# Editing a Minibinder Against a Peptidase A2 Domain

A tryptophan, set in a short helix, is the most distinctive residue of the site considered here. It belongs to a peptidase A2 domain-containing protein from a Chloroflexota bacterium. The structures and binding outcomes that follow are computer predictions, not laboratory measurements.

Target sequence: MATSEACWYSHCAFSSSSSPFVKVVHGWLANVSATVGDLAPFVEVTVRIDGHTERFDFLIDSGSDTSILMPVDAERLLGDQLFALDFERGEQSVRLDGLGASAFRILPISASLILEDDAQSPLTIGTQLWVADPEPAGNWNKPSLFGRDAIRPGDFELSYSKETVTLIRPDEE

Starting binder, a 67-residue minibinder: RLVLYEIFSILFDAAASGSFSDEEVKAMTSEIIREFLRYLYENVGDPDDVTPEELIELFRKFLEERQ

Predicted starting complex, target first:
């Protein structure tokens, strides 16, 4: 019955907890449009819903409590399924963009958000991704959002002096 | 590379600046926007190469062809 004795002395008791693993994901700053503003932080996110997978640029938005897939990205990922969703059953999202506000419905869908760290190792976030109602035309010129639900398991660092955007997540084994 | 939401940001900015007629502005419904996105993928080999001026003219051409 002695099958793993060499293993339990060398690792489990003493060394396995001494170095927490951290994944570091790099984004970038972009000057995109008046609706987003100058030097806005972006990160590349691969979104997987069921069998569909696509890459998108998400705005990192700590002012949003949810991560939202906006219609231009949702159309590319979901196609006709986007227009089959019943947004009347969704929740209301209100976004402030300067002096104005816009309100639209969002629906949660189970998704995997996949980011790559600086060693090209994947970091996978299983989450509810909120899909925005495509019916308002004004939703189509807005980036998808990487919100606090995706950020808060780790840290978000933005440095204008270094021109860096960094997401830091503990590697949860 | 041209991010998809920037396509519509260019069109909406052009509309706000008076570059489109009142009829063209009224055509910027979500249904027409979706159809235009598909038109772009069918008629442009690389959307990253499209300038703002070319995008505006493509939208006008698309609207004319829908009539």
């Amino acid at each position: 019955m002695a099958t793993s004795e060499a293993c339990w002395y060398s690792h489990c008791a003493f060394s396995s907890s001494s170095s927490p693993f951290v994944k570091v994901v790099h984004g970038w700053l972009a000057n995109v449009s008046a609706t987003v503003g100058d030097l806005a932080p972006f990160v590349e996110v691969t979104v997987r819903i069921d069998g569909h997978t696509e890459r998108f640029d998400f705005l990192i938005d700590s002012g949003s409590d949810t991560s939202i897939l906006m219609p231009v990205d949702a159309e590319r990922l979901l196609g006709d399924q986007l227009f089959a969703l019943d947004f009347e059953r969704g929740e209301q999202s209100v976004r402030l963009d300067g002096l104005g506000a816009s309100a639209f419905r969002i629906l949660p869908i189970s998704a995997s958000l996949i980011l790559e760290d600086d060693a090209q190792s994947p970091l996978t976030i299983g989450t509810q991704l909120w899909v925005a109602d495509p019916e308002p035309a004004g939703n189509w010129n807005k980036p998808s959002l990487f919100g606090r639900d995706a950020i808060r398991p780790g840290d978000f660092e933005l440095s204008y002096s270094k021109e860096t955007v960094t997401l830091i997540r503990p590697d949860e084994e | 590379r041209l991010v998809l939401y920037e396509i519509f940001s260019i069109l909406f900015d052009a509309a706000a600046s008076g570059s489109f007629s009142d009829e063209e502005v009224k055509a910027m419904t979500s249904e027409i926007i979706r159809e235009f996105l598909r038109y772009l993928y069918e008629n442009v080999g690389d959307p990253d190469d499209v300038t703002p001026e070319e995008l505006i003219e493509l939208f006008r051409k698309f609207l004319e062809e829908r009539q």

Each candidate is built from, and compared with, the working design, the best one so far. Edited residues are always the binder's, and their contact partners the target's.

## 1. S30F

S30 lies in the binder's third helix. Its contacts are unknown, since the starting design cannot be placed reliably on the target. The predicted verdict on S30F is unfavorable, and the placement stays uncertain.

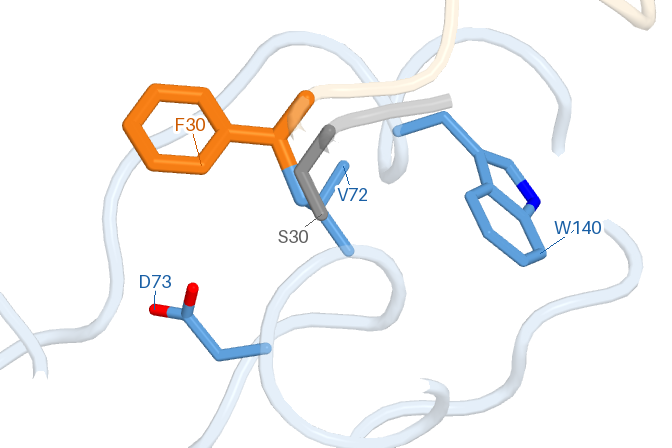
S30F near target V72, D73 and W140, with the old binder overlaid on the new pose; old side chains are gray, new ones orange and target residues blue. Dashes in these pictures mark polar contacts in a single prediction; some don't hold up in repeat predictions, and the text doesn't count them.

## 2. F12E and L37F

F12 sits in the first helix and L37 in the third, neither with known partners. With both edits introduced, predicted affinity falls. No dependable pose emerges to show why.

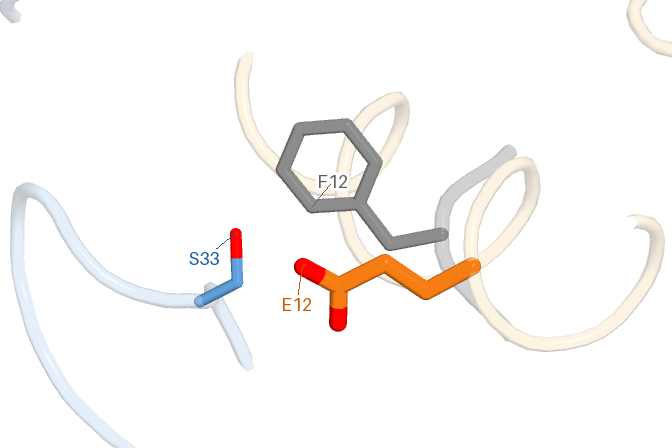
F12E near target S33, with the old binder overlaid on the new pose.

## 3. F12Q

Here the same phenylalanine alone becomes a polar amide. What F12Q produces is weaker predicted binding, again without a trustworthy pose.

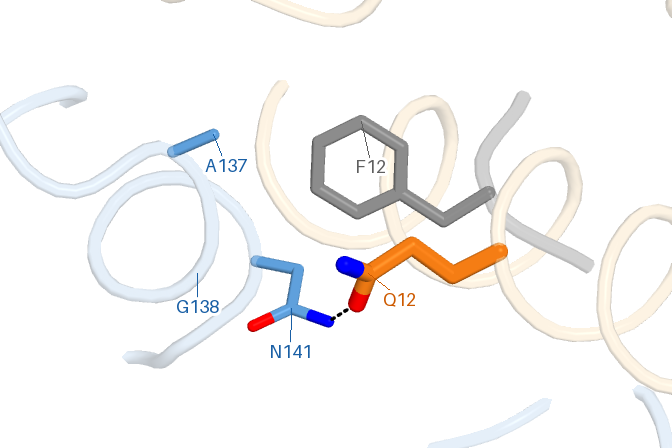
F12Q with target A137, G138 and N141.

## 4. F12M

Methionine keeps position 12 hydrophobic but removes the ring. According to the model, F12M decreases binding. The pose is unresolved, but charged, polar and flexible nonpolar replacements have all fared worse, hinting that the ring matters. The starting sequence remains the working design.

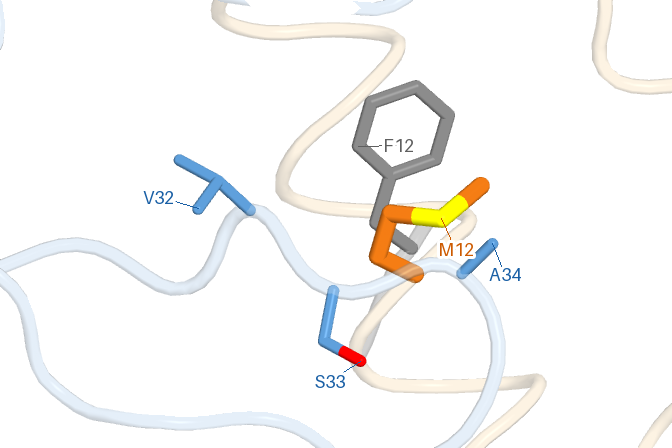
F12M near target V32, S33 and A34, with the old binder overlaid on the new pose.

## 5. S30G and R34H

S30 and R34 lie one turn apart in the third helix, with no established contacts. Under these edits, predicted binding is better, and a credible pose appears.

G30 makes a backbone-to-backbone hydrogen bond with target E135. H34 hydrogen-bonds to E75 and packs against it, F83 and the site's tryptophan, W140. Glycine may permit a close approach, while histidine suits a spot both acidic and aromatic. Their contributions cannot be separated, and both enter the working design.

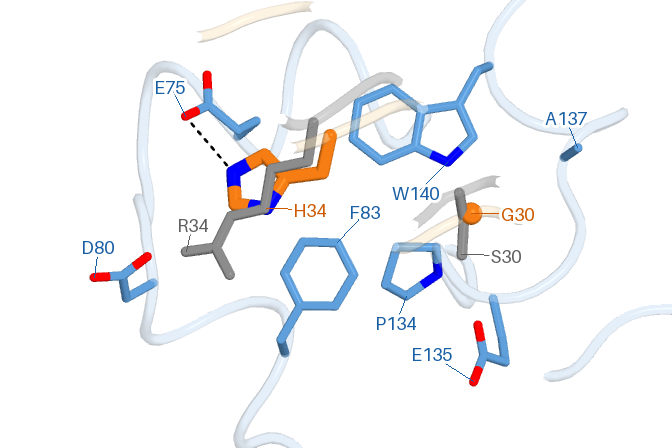
S30G and R34H with target E75, F83, E135 and W140.

## 6. I33V and R38Y

In the third helix, I33 packs against target A137 and W140, and R38 forms a salt bridge with D80. The predicted verdict on this pair is strongly unfavorable, and the pose becomes unreliable. Shortening a hydrophobic contact, removing a charge pair, or both could be responsible.

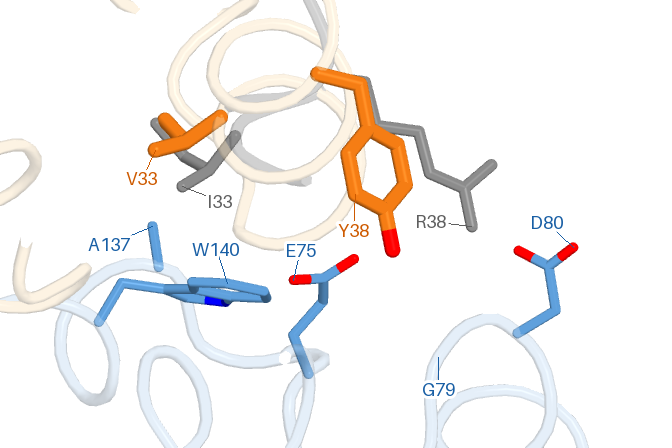
I33V and R38Y, overlaid on the earlier pose, with target D80, A137 and W140.

## 7. E6Q, E31D and R38N

E6, in the first helix, rests on target V32. E31, in the third, grazes F83 and E135, and R38 pairs with D80. With these edits introduced, computed affinity falls and the binder has no dependable placement. Losing the arginine's charge is a plausible cause, though it is not isolated.

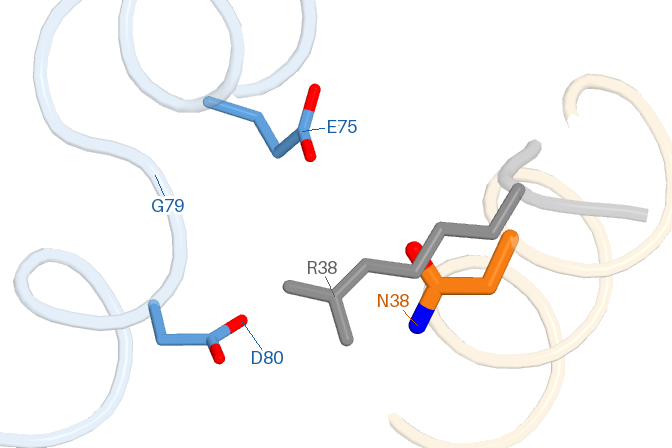
R38N with target E75, G79 and D80.

## 8. E6Q, F8I and I33L

E6 touches target V32, F8 in the first helix packs against W140 and N141, and I33 meets A137 and W140. What these edits produce is tighter predicted binding.

Each new residue keeps its predecessor's partners. Elsewhere, binder L4 gains contact with R76, and Y5 packs against and hydrogen-bonds to S33. The reshaped side chains may let the first helix settle more closely, though no single edit can be credited. All are carried forward.

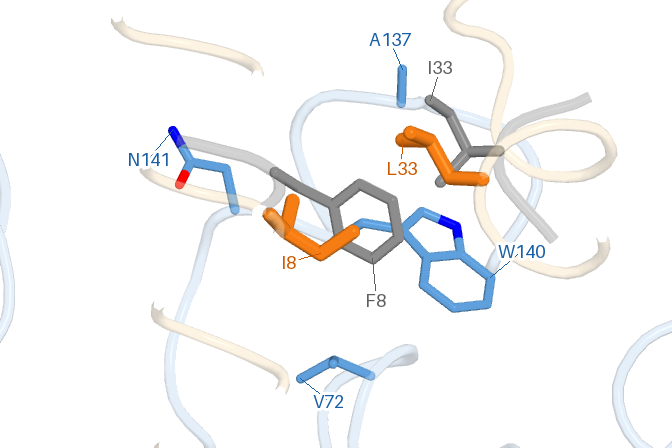
F8I and I33L with target V72, A137, W140 and N141.

## 9. L2H, Q6N and F12H

Along the first helix, L2 packs against target V32, F42 and D57, Q6 against V32, and F12 against A137, G138 and N141. According to the model, the edits sharply decrease binding, and no reliable pose survives. Making two hydrophobic contacts more polar probably costs packing, but the individual effects are unknown.

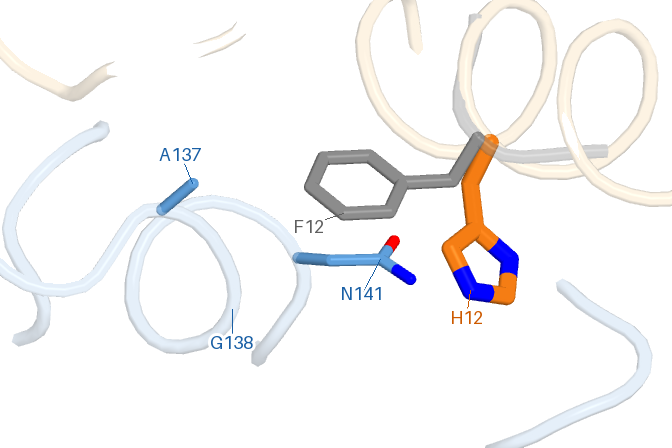
F12H, overlaid on the earlier pose, with target A137, G138 and N141.

## 10. S9D

S9, in the first helix, only brushes target S33 and N141. Under S9D, predicted binding is worse. The aspartate hydrogen-bonds to T35 and N141, yet binder Y5 loses its contacts with S33 and V36. The new bonds apparently do not repay the disturbance to that tyrosine.

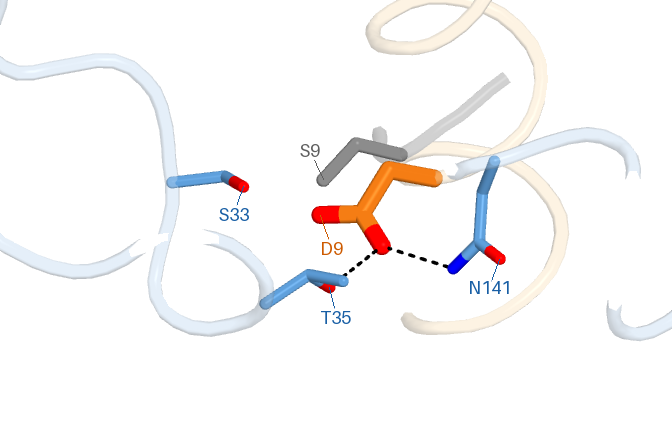
S9D with target S33, T35 and N141.

## 11. L33V and R38L

L33 lies against target A137 and W140, while R38 bridges to D80. The model's verdict on these edits is strongly unfavorable. V33 keeps W140 but loses A137, L38 merely grazes E75, and binder Y5 no longer packs on S33. As in candidate 6, valine at 33 accompanies loss of the salt bridge, so the two effects remain entangled.

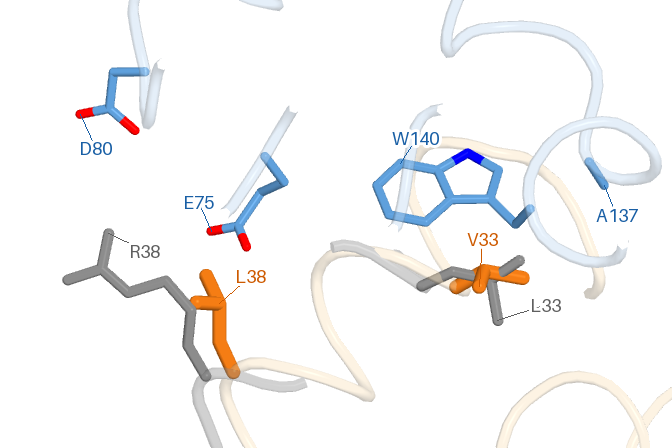
L33V and R38L with target E75, D80, A137 and W140.

## 12. L4S

L4, early in the first helix, packs against target R76. With L4S introduced, predicted affinity rises. Serine touches V72 instead, while the Q6 contact with V32 and the L33 contact with A137 lapse. These changes do not readily explain the gain, although a small polar residue may suit the charged neighborhood better. S4 joins the working design.

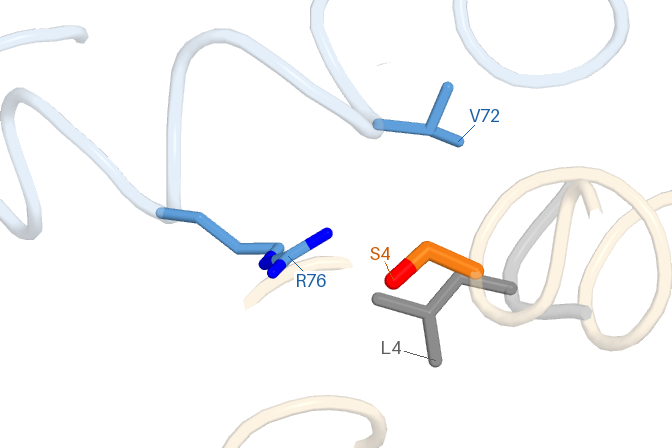
L4S with target V72 and R76.

## 13. R1H and E31R

R1, at the binder's N-terminus, makes a backbone hydrogen bond to target D57, and E31 packs against F83. What the pair produces is tighter modelled binding.

H1 keeps the backbone bond, hydrogen-bonds to E44 and packs against the strand residues E44, R55, F56 and D57. R31 retains F83 and forms a salt bridge with E135, replacing a like charge with a complementary one. Binder L2 loses its backbone bond to D57, but G30 regains its bond to E135 and L33 its contact with A137. Either edit could account for the gain, and both are kept.

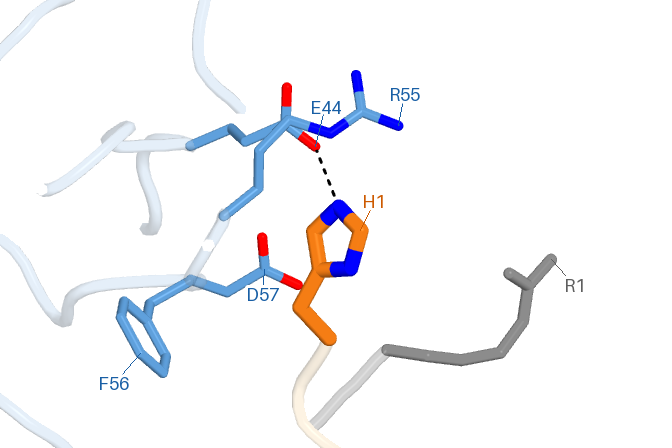
R1H with target E44, R55, F56 and D57, with the old binder overlaid on the new pose.

## 14. L37Y

L37, in the third helix, packs against target E75 and W140. According to the model, L37Y greatly decreases binding. The tyrosine contacts E75 and R76 but leaves W140, and binder H1 loses E44 and R55. The ring is probably too bulky for the leucine's place and shifts the binder.

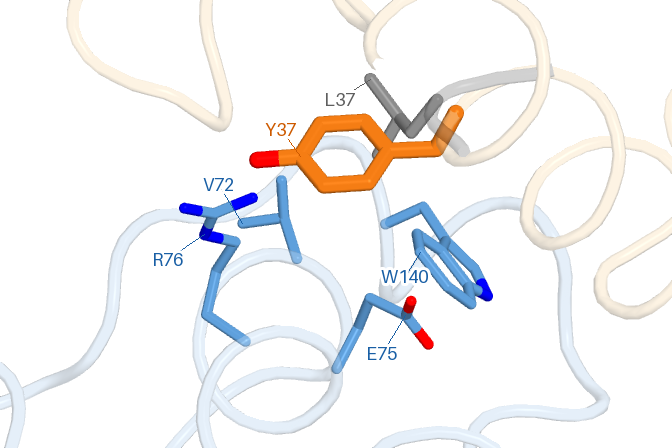
L37Y with target E75, R76 and W140.

## 15. S9D and D13E

In the first helix, S9 lightly touches target S33 and N141, and D13 grazes A34. Under these edits, predicted binding is worse. D9 hydrogen-bonds to N141 and E13 still only skims A34, while binder H1 loses E44 and R55. As in candidate 10, aspartate at 9 seems to gain a local bond at the expense of contacts elsewhere.

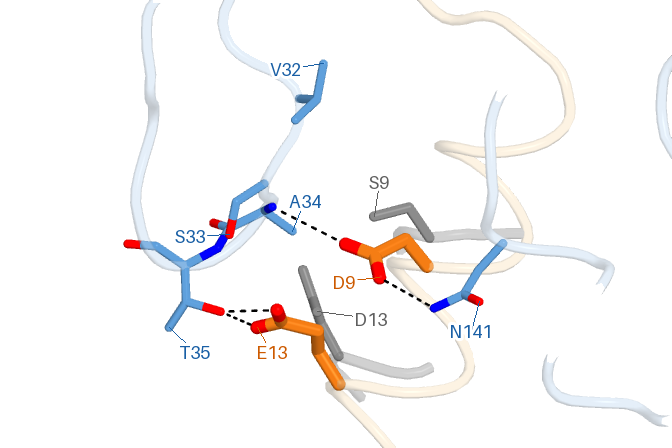
S9D and D13E with target S33, A34, T35 and N141.

## 16. L2Y and R38E

L2 nestles against target V32, F42 and D57, and R38 pairs with D80. The computed verdict on these edits is unfavorable. Y2 leaves the leucine's partners for R76, and E38 puts a negative charge near E75. The backbone bonds from H1 to D57 and G30 to E135 also disappear. Poor fit and charge repulsion may both contribute.

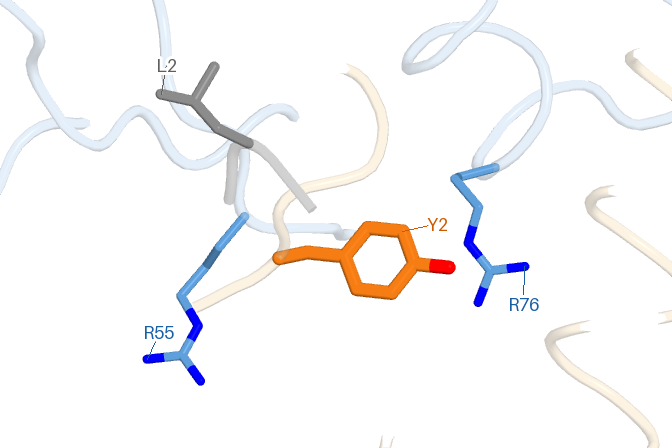
L2Y with target R55 and R76, with the old binder overlaid on the new pose.

## 17. R31H and L33Y

R31 packs against target F83 and bridges to E135, while L33 meets A137 and W140. With both edits introduced, predicted affinity falls. H31 keeps F83 but offers E135 a hydrogen bond in place of the salt bridge. Y33 retains the leucine's partners, and binder H1 loses E44 and F56. Weaker charge attraction or the added bulk at 33 could be the cause.

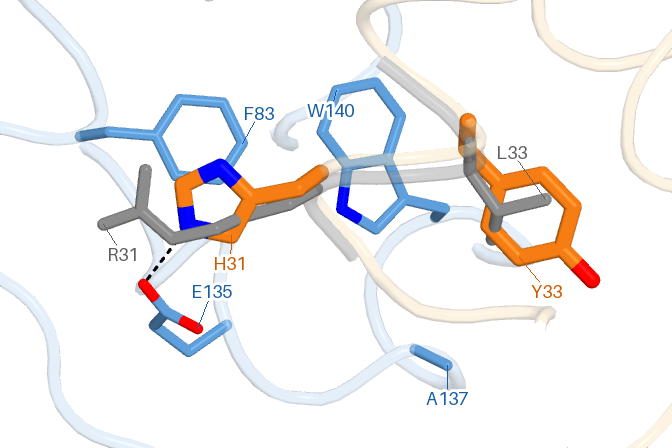
R31H and L33Y with target F83, E135, A137 and W140.

## 18. D13E

D13 makes only glancing contact with target A34. What D13E produces is essentially unaltered predicted binding, and the edit is not kept. The longer acid just brushes S33 and A34, as expected at the interface's edge. This points to S9D as the likely liability in candidate 15.

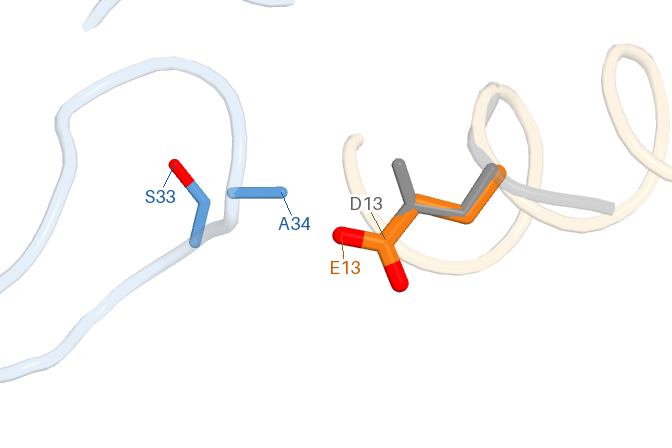
D13E with target S33 and A34.

## What the target wants from a binder

Candidate 13 is the best design overall, with a confidently modelled interface and far better predicted binding than the start. It carries R1H, L4S, E6Q, F8I, S30G, E31R, I33L and R34H.

Final sequence: HLVSYQIISILFDAAASGSFSDEEVKAMTGRILHEFLRYLYENVGDPDDVTPEELIELFRKFLEERQ

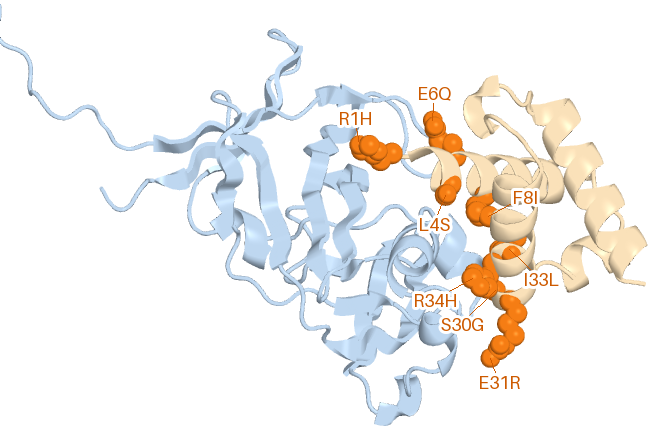
The final complex, with the target pale blue, the binder pale orange and side chains that differ from the start as orange spheres.

The predictions favor surrounding target W140 with medium-sized aliphatic side chains at binder positions 8, 33 and 37, plus histidine at 34. Nearby, F12 covers A137, G138 and N141. Y5 spans a broad patch including V32, S33, V36 and P143, while L2 rests on V32 and F42.

The target's acids favor complementary partners: arginine at 31 for E135, arginine at 38 for D80, histidine at 34 for E75 and D80, and histidine at 1 for E44. Small residues suit positions 4, 9 and 30, with G30 bonding backbone to backbone with E135. Position 13 accepts either acid.

The predictions disfavor tyrosine at 37, aspartate at 9 and the replacements tried for F12. They also argue against replacing L2 or R38, or placing valine or tyrosine at 33, although those edits appear only in combinations.